# Editing a minibinder against a Paenibacillus helicase

The target is a RAD3-like DEAD/DEAH box helicase from Paenibacillus cellulosilyticus, possibly a single domain of it. The site spans its β-strands and neighboring helices and loops. The 68-residue binder lays two strands alongside the target's and adds contacts from two helices.

Target sequence: MTTIVIVKLPFPMPNEPLIKAQIDLIEKAKRNSFVDYMYPKMMIKLKQGFGRLNRSVKCQVAVIILDSRMRTKRYGKAVLKSLPKCKYSEKLEDIVRILPV

Starting binder: SRELVRQVRETVRELRRRGTPVILLYQDRDPNVRHTLRLDPGDEPDDSVEVRLGIRLARLMQRVYEAN

A model of the two together, with the target as the first chain:
């Protein structure tokens, strides 16, 4: 089984010059840079992480996400919906159960 | 070992006490295959308690897999 711990969703770093320039261009065109750029880029990176796991497989994958924005932001449900079919749990015993014991 | 599993539980409990969800996404298959652990902190390093506890959780889980 492959387990990935994602502490924070992989959003582009907005202080990086090329990323800031892209955001500024989108906003100058009166478009929403989160909807048109930041969220899609984050989703691509997240799915790439999942895709690597699926390719190697015999196929047991566990992903642990620790980013509170999954619960506090409206897009959190959309993120879950966009990922491959998985069971969802926040129960401590399910997390312990994936450990070899 | 049982001590490492206890520390995993305590780390998850501490994350939850601090308001950090510990969200597990998994496929319902045999859990007893080889383990590979990968840590992705996301953005630039952040000294928040959330990041430090997340790193601790990942290290503890790796040690459980290596011990078994």
């Amino acid at each position: 089984m492959t387990t990935i711990v994602i502490v924070k969703l992989p959003f582009p770093m907005p202080n990086e010059p090329l990323i800031k320039a892209q955001i500024d261009l989108i906003e100058k065109a009166k478009r929403n840079s989160f909807v048109d750029y930041m969220y899609p880029k984050m989703m691509i990176k997240l799915k790439q992480g999942f895709g690597r796991l699926n390719r190697s497989v015999k196929c047991q994958v566990a992903v642990i996400i620790l980013d509170s924005r999954m619960r506090t932001k409206r897009y959190g449900k959309a993120v879950l919906k966009s990922l491959p079919k998985c069971k969802y749990s926040e129960k401590l015993e399910d997390i312990v159960r994936i450990l070899p014991v | 070992s049982r001590e490492l599993v206890r520390q995993v539980r305590e780390t998850v409990r501490e994350l939850r006490r601090r308001g950090t969800p510990v969200i597990l996404l998994y496929q319902d298959r045999d859990p007893n295959v080889r383990h590979t652990l990968r840590l992705d902190p996301g953005d630039e390093p952040d000294d928040s308690v959330e990041v430090r506890l997340g790193i601790r959780l990942a290290r503890l889980m790796q040690r459980v897999y290596e011990a078994n």

Structures and binding outcomes are all computed, and none is measured. Edits name binder residues, and each design is compared with the baseline, the best design up to that point.

## 1. I23S/Y26L

Binder I23, in the first strand, rests against target I65, M70, Y88 and E90, while Y26 contacts target A62 and K87. Introduce I23S/Y26L and predicted binding declines sharply. The binder can no longer be placed reliably. Lost nonpolar bulk may be responsible, but the edits cannot be separated.

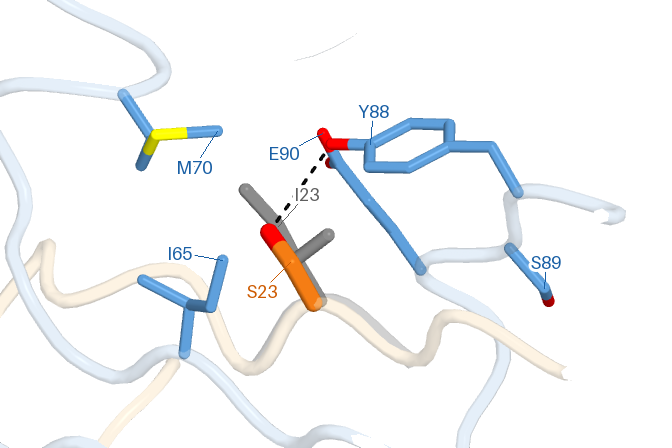
I23S near target I65, M70 and Y88, with the old side chain gray, the new one orange and target residues blue. In every panel, a dashed line is a polar contact in that particular model; the text counts only contacts that most of the models share.

## 2. D43Q/M61I

Binder loop residue D43 only grazes the target, while M61, in the second helix, touches target I64 and L99. Introduced into the baseline, D43Q/M61I produces no net change in predicted binding. Q43 reaches target P10 and F11 and hydrogen-bonds to K45, but I61 loses target I64, so gains and losses may cancel.

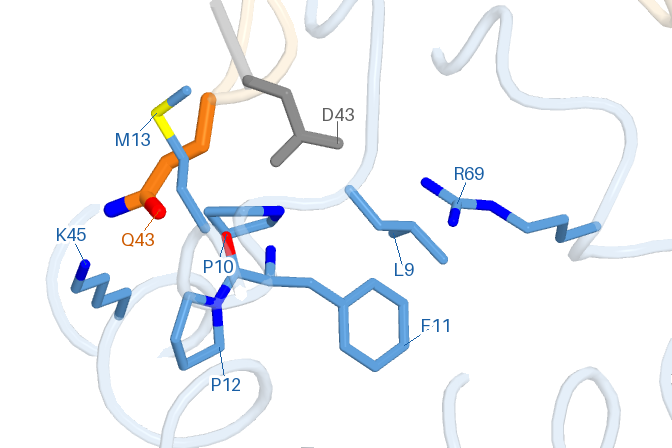
D43Q with target P10, F11 and K45.

## 3. R13M

Binder R13, in the first helix, leans on target L92. Once R13M is made, the modelled interaction is preserved. Methionine keeps that contact, suggesting that arginine's carbon chain matters here more than its charge.

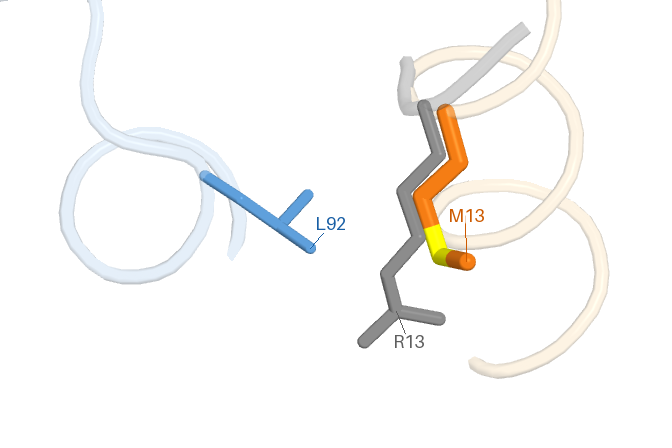
R13M beside target L92.

## 4. E44S/D46E

In the binder's long loop, E44 skims target M13 and D46 forms a salt bridge with target K8. The E44S/D46E variant is predicted to bind about as well as the baseline. S44 meets target K8, while E46 holds no lasting contact. The bridge appears dispensable, or else compensated.

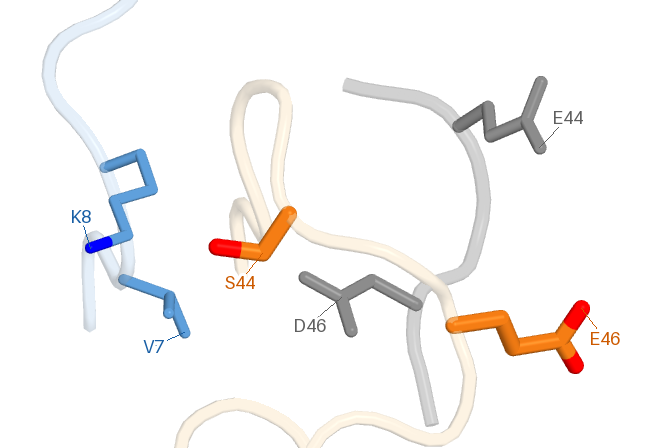
E44S/D46E near target V7 and K8, with the old binder laid onto the new pose.

## 5. P21N/R29E

Binder P21, just before the first strand, touches target S68 and R71. Loop residue R29 contacts target Q60 and hydrogen-bonds to its backbone. Introduce P21N/R29E and predicted binding declines. N21 hydrogen-bonds to target R71 but leaves S68, and E29 disengages. Either lost proline rigidity or the lost Q60 contact could be the cost.

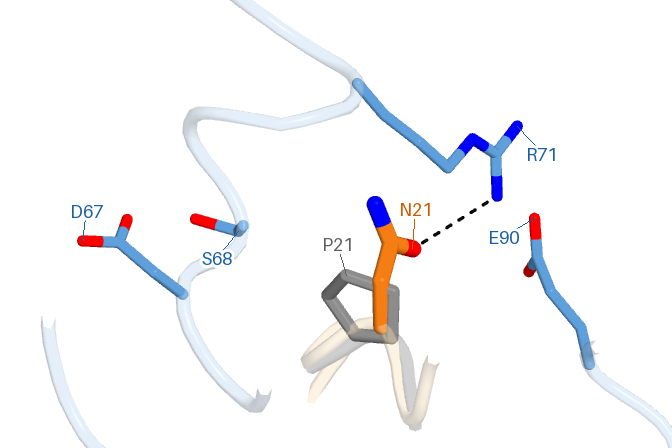
P21N with target S68 and R71.

## 6. V12T

Binder V12, in the first helix, sits against target L92 and I95. Introduced into the baseline, V12T leaves computed binding about level. Threonine retains target L92 but not I95, and its valine-like shape may explain why the added hydroxyl is tolerated.

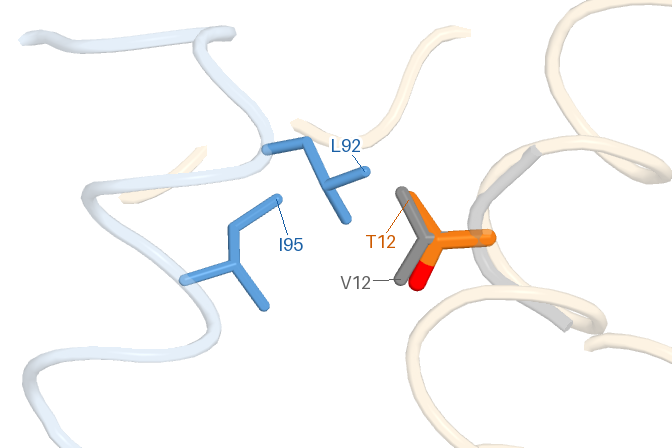
V12T beside target L92 and I95.

## 7. D40I

Binder D40, just past the second strand, touches target I6 and makes backbone hydrogen bonds with target V5 and V7. Once D40I is made, the predicted interaction is strengthened. Isoleucine keeps these contacts and adds target I4, while binder D43 and E44 form salt bridges with target K45 and K8, respectively. A hydrocarbon side chain probably suits this nonpolar patch better than a carboxylate, which is costly to strip of water. This design becomes the baseline.

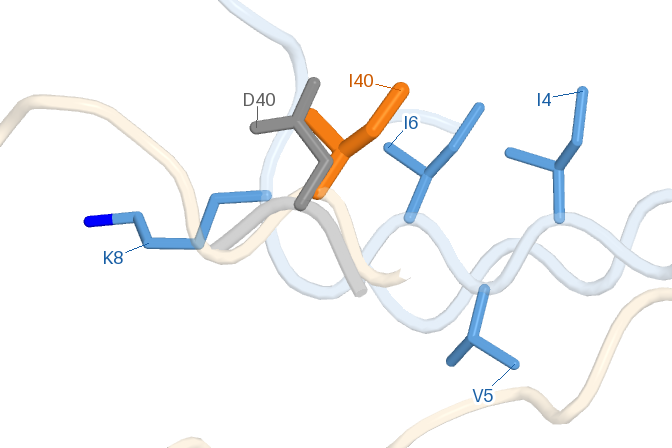
D40I with target I4, V5 and I6.

## 8. R9V

Binder R9, in the first helix, contacts target L92 and V96 and forms a salt bridge with E93. The R9V variant is expected to bind about as well as the baseline. Valine retains only target L92. The bridge seems to add little, perhaps because water competes for both charges.

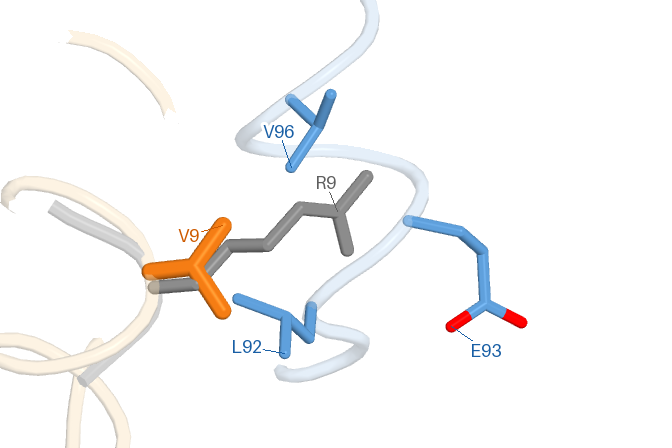
R9V near target L92, E93 and V96.

## 9. V5W

Binder V5, early in the first helix, touches target L99. Introduce V5W and modelled binding drops. Tryptophan reaches target V96 as well as L99, but binder R13 loses target L92 and R16 takes up contact there. The large ring may shift the helix, offsetting the added surface.

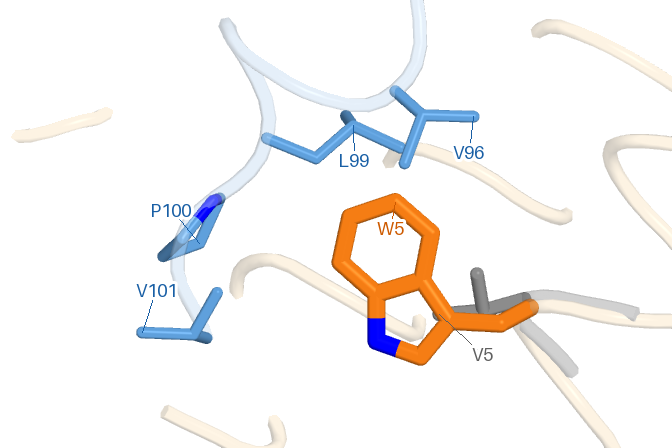
V5W beside target V96 and L99.

## 10. Q27P/D28T

Just after the binder's first strand, Q27 brushes target V61, K85 and C86, and D28 forms a salt bridge with target K87. Introduced into the baseline, Q27P/D28T produces a predicted gain in binding. P27 settles against target M1 and C59, T28 touches K87 without the bridge, and binder L25 gains contact with target V63. A stiffer, better-seated loop is a plausible cause, though neither edit is tested alone. Both enter the baseline.

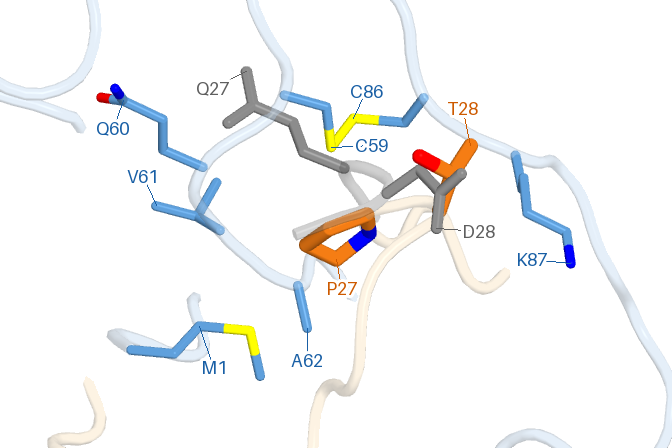
Q27P/D28T with target M1, C59 and K87.

## 11. E44D

In this baseline, binder loop residue E44 has only marginal contact with target M13. Once E44D is made, predicted binding holds steady. Aspartate is just as peripheral, so side-chain length probably matters little here.

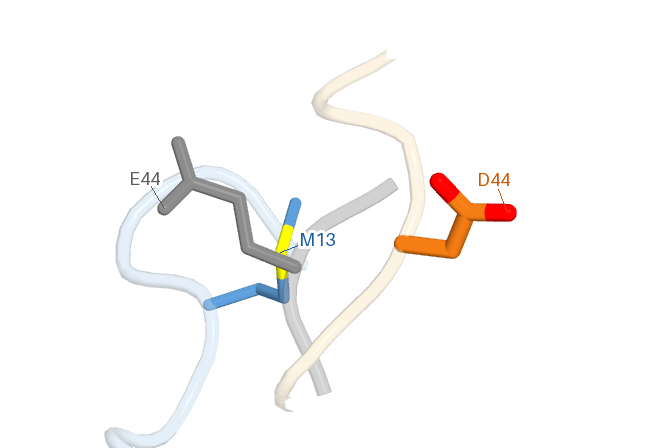
E44D near target M13.

## 12. L39P

Binder L39, in the second strand, lies against target V5. The L39P variant is predicted to be less able to bind. Proline scarcely reaches target V5, and binder T36 and R38 lose contacts with target T2. With no backbone NH and a constrained ring, proline likely distorts the strand while also removing leucine's bulk.

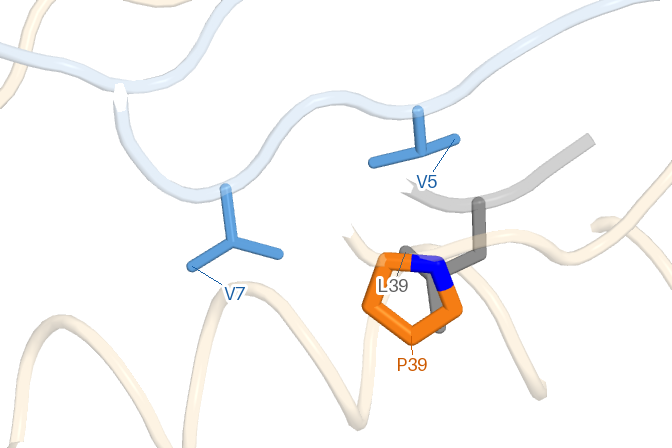
L39P near target V5 and V7.

## 13. G42Y

Binder G42, in the loop after the second strand, makes slight contact with target K8 and P10. Introduce G42Y and predicted binding improves. Tyrosine lies against target V7 and K8, and binder I40 now reaches target L46, although it loses its backbone bond to V7. The ring probably covers nonpolar surface, including lysine's carbon chain, that glycine leaves open. G42Y joins the baseline.

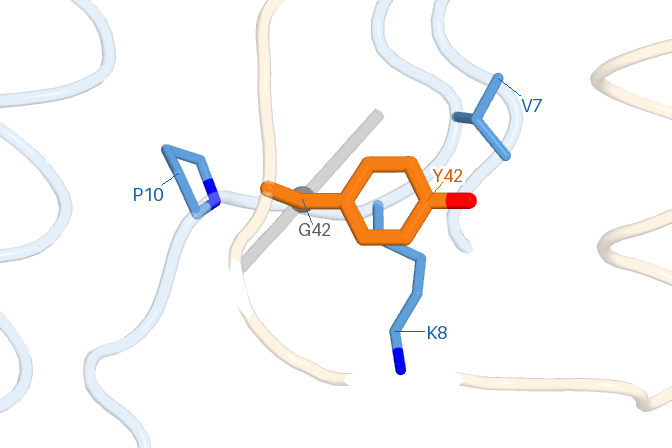
G42Y with target V7, K8 and P10.

## 14. D30L

Binder D30, in the loop between the strands, touches target M1. Introduced into the baseline, D30L makes no net difference to computed binding. Leucine keeps target M1 and adds I98, and the contacts do not explain why this brings no gain.

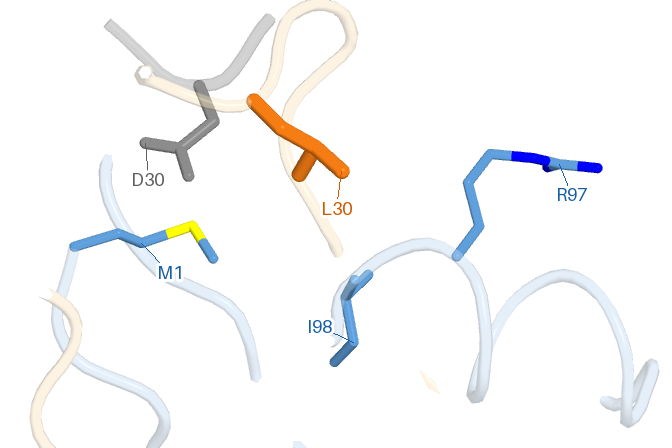
D30L beside target M1 and I98.

## 15. R38W/N68Q

Binder R38, in the second strand, pairs with the backbone of target T3 and V5, and its side chain hydrogen-bonds to the backbone of target G49 and F50. The binder's terminal N68 touches and hydrogen-bonds to target P100. Once R38W/N68Q is made, the predicted interaction is severely undermined. W38 keeps the strand pairing and meets target T2, R52 and L53, and Q68 still touches P100, but both positions lose their side-chain hydrogen bonds. That loss may be the cause, with each edit's share unknown.

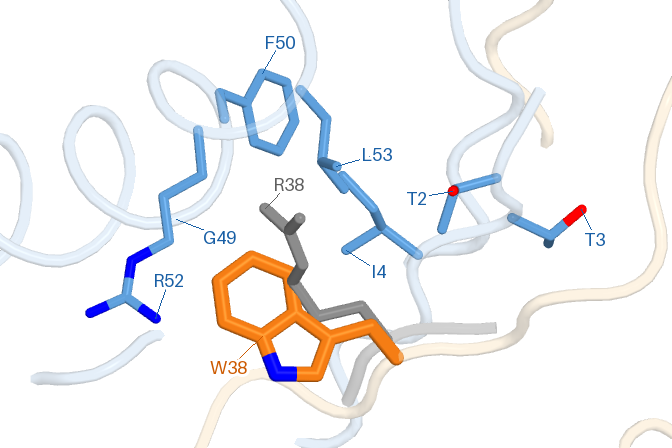
R38W with target T2, G49, F50, R52 and L53.

## 16. I40V/Y65F

Binder I40 now contacts target I4, I6, L46 and G49. Y65, in the second helix, touches target T3, L99 and P100 and hydrogen-bonds to T3. The I40V/Y65F variant is expected to bind much like the baseline. V40 gives up target I4, and F65 loses the hydrogen bond but keeps its other contacts. Most of the nonpolar fit survives, which seems sufficient.

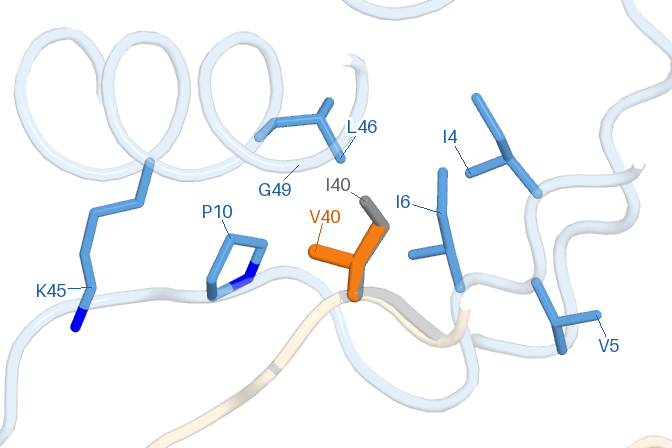
I40V near target I4, I6, L46 and G49.

## 17. I40L

Binder I40 occupies that same patch, with its backbone bonded to target V5. Introduce I40L and there is no real shift in predicted binding. Leucine trades target I4 for P10 and keeps the rest. Taken with the aspartate and valine results, this suggests that nonpolar character counts for more than exact shape.

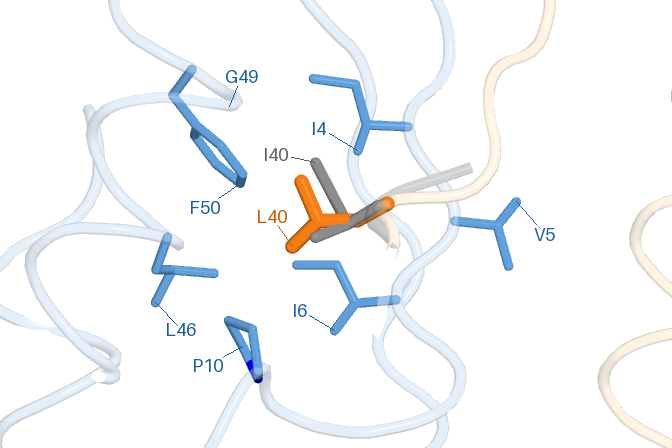
I40L with target I4, I6, P10 and L46.

## 18. I23V

Binder I23, in the first strand, contacts target I65, M70, Y88 and E90. Introduced into the baseline, I23V leaves modelled binding essentially unchanged. Valine loses target E90 but keeps the hydrophobic neighbors and the backbone bond to I65. Unlike serine in design 1, where Y26 also changed, it stays branched and nonpolar, which may be enough.

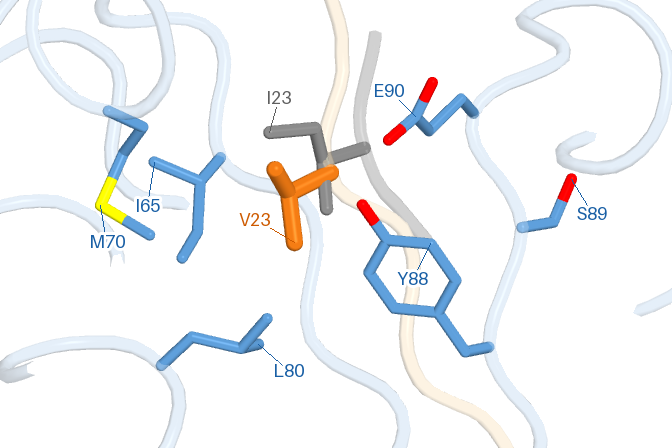
I23V beside target I65, M70 and Y88.

## 19. L15Y

Binder L15, in the first helix, lightly touches target L66. Once L15Y is made, the predicted interaction is greatly weakened. Tyrosine contacts target L66 and L92 and hydrogen-bonds to the L66 backbone, yet binder R9 and R13 both lose target L92, and the R9 bridge to target E93 breaks. Since design 18 tolerates those same losses, they do not explain the drop. Crowding by the larger ring is one possibility.

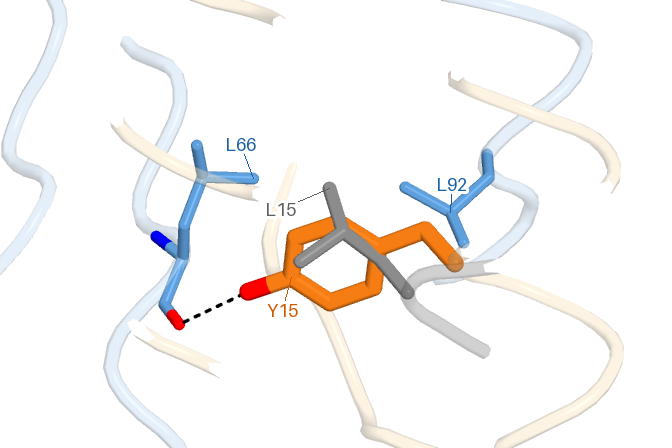
L15Y with target L66 and L92.

## The resulting design

Design 13 is the best overall, carrying Q27P/D28T/D40I/G42Y. Its interface is modelled with confidence, and it is predicted to bind far better than the starting binder.

Final binder: SRELVRQVRETVRELRRRGTPVILLYPTRDPNVRHTLRLIPYDEPDDSVEVRLGIRLARLMQRVYEAN

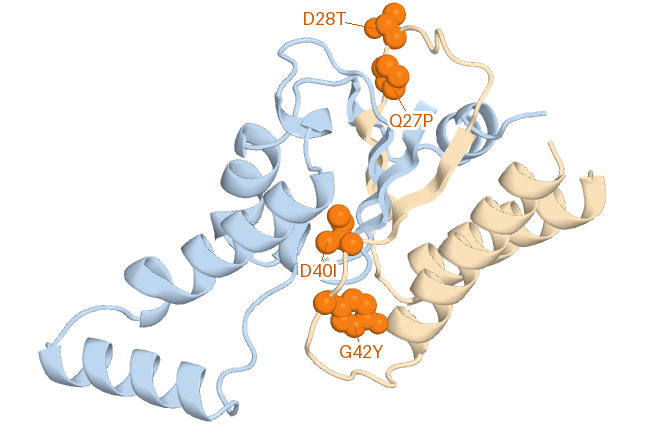
The final complex, with the target pale blue, the binder pale orange and side chains that differ from the start as orange spheres.

## What this target wants from a binder

The predictions favor two binder strands held by backbone hydrogen bonds. Binder residues 23–26 pair with target V63, I65, K87 and S89, and residues 34–40 with target M1, T3 and V5. Branched nonpolar side chains suit the first strand, with isoleucine or valine at 23 and leucines retained at 24 and 25. In the second, leucine is favored over proline at 39.

The predicted gains come from the loops just past these strands. They favor an aliphatic residue at binder position 40 against target I6 and L46, tyrosine at 42 over target V7 and K8, and P27 with T28 near target M1, C59 and K87.

The binder's helices cover target L92, I95, L99 and P100, mainly with nonpolar surface such as V8, V12, M61 and the ring at 65. Modest substitutions are tolerated there, but tryptophan at 5 and tyrosine at 15 are disfavored despite their added contacts. The salt bridges from binder positions 9, 28 and 46 each appear expendable.

The predictions also favor keeping binder R38 with N68, P21 with R29, and a nonpolar residue at 23 with Y26, although the evidence in each case comes from changing both together.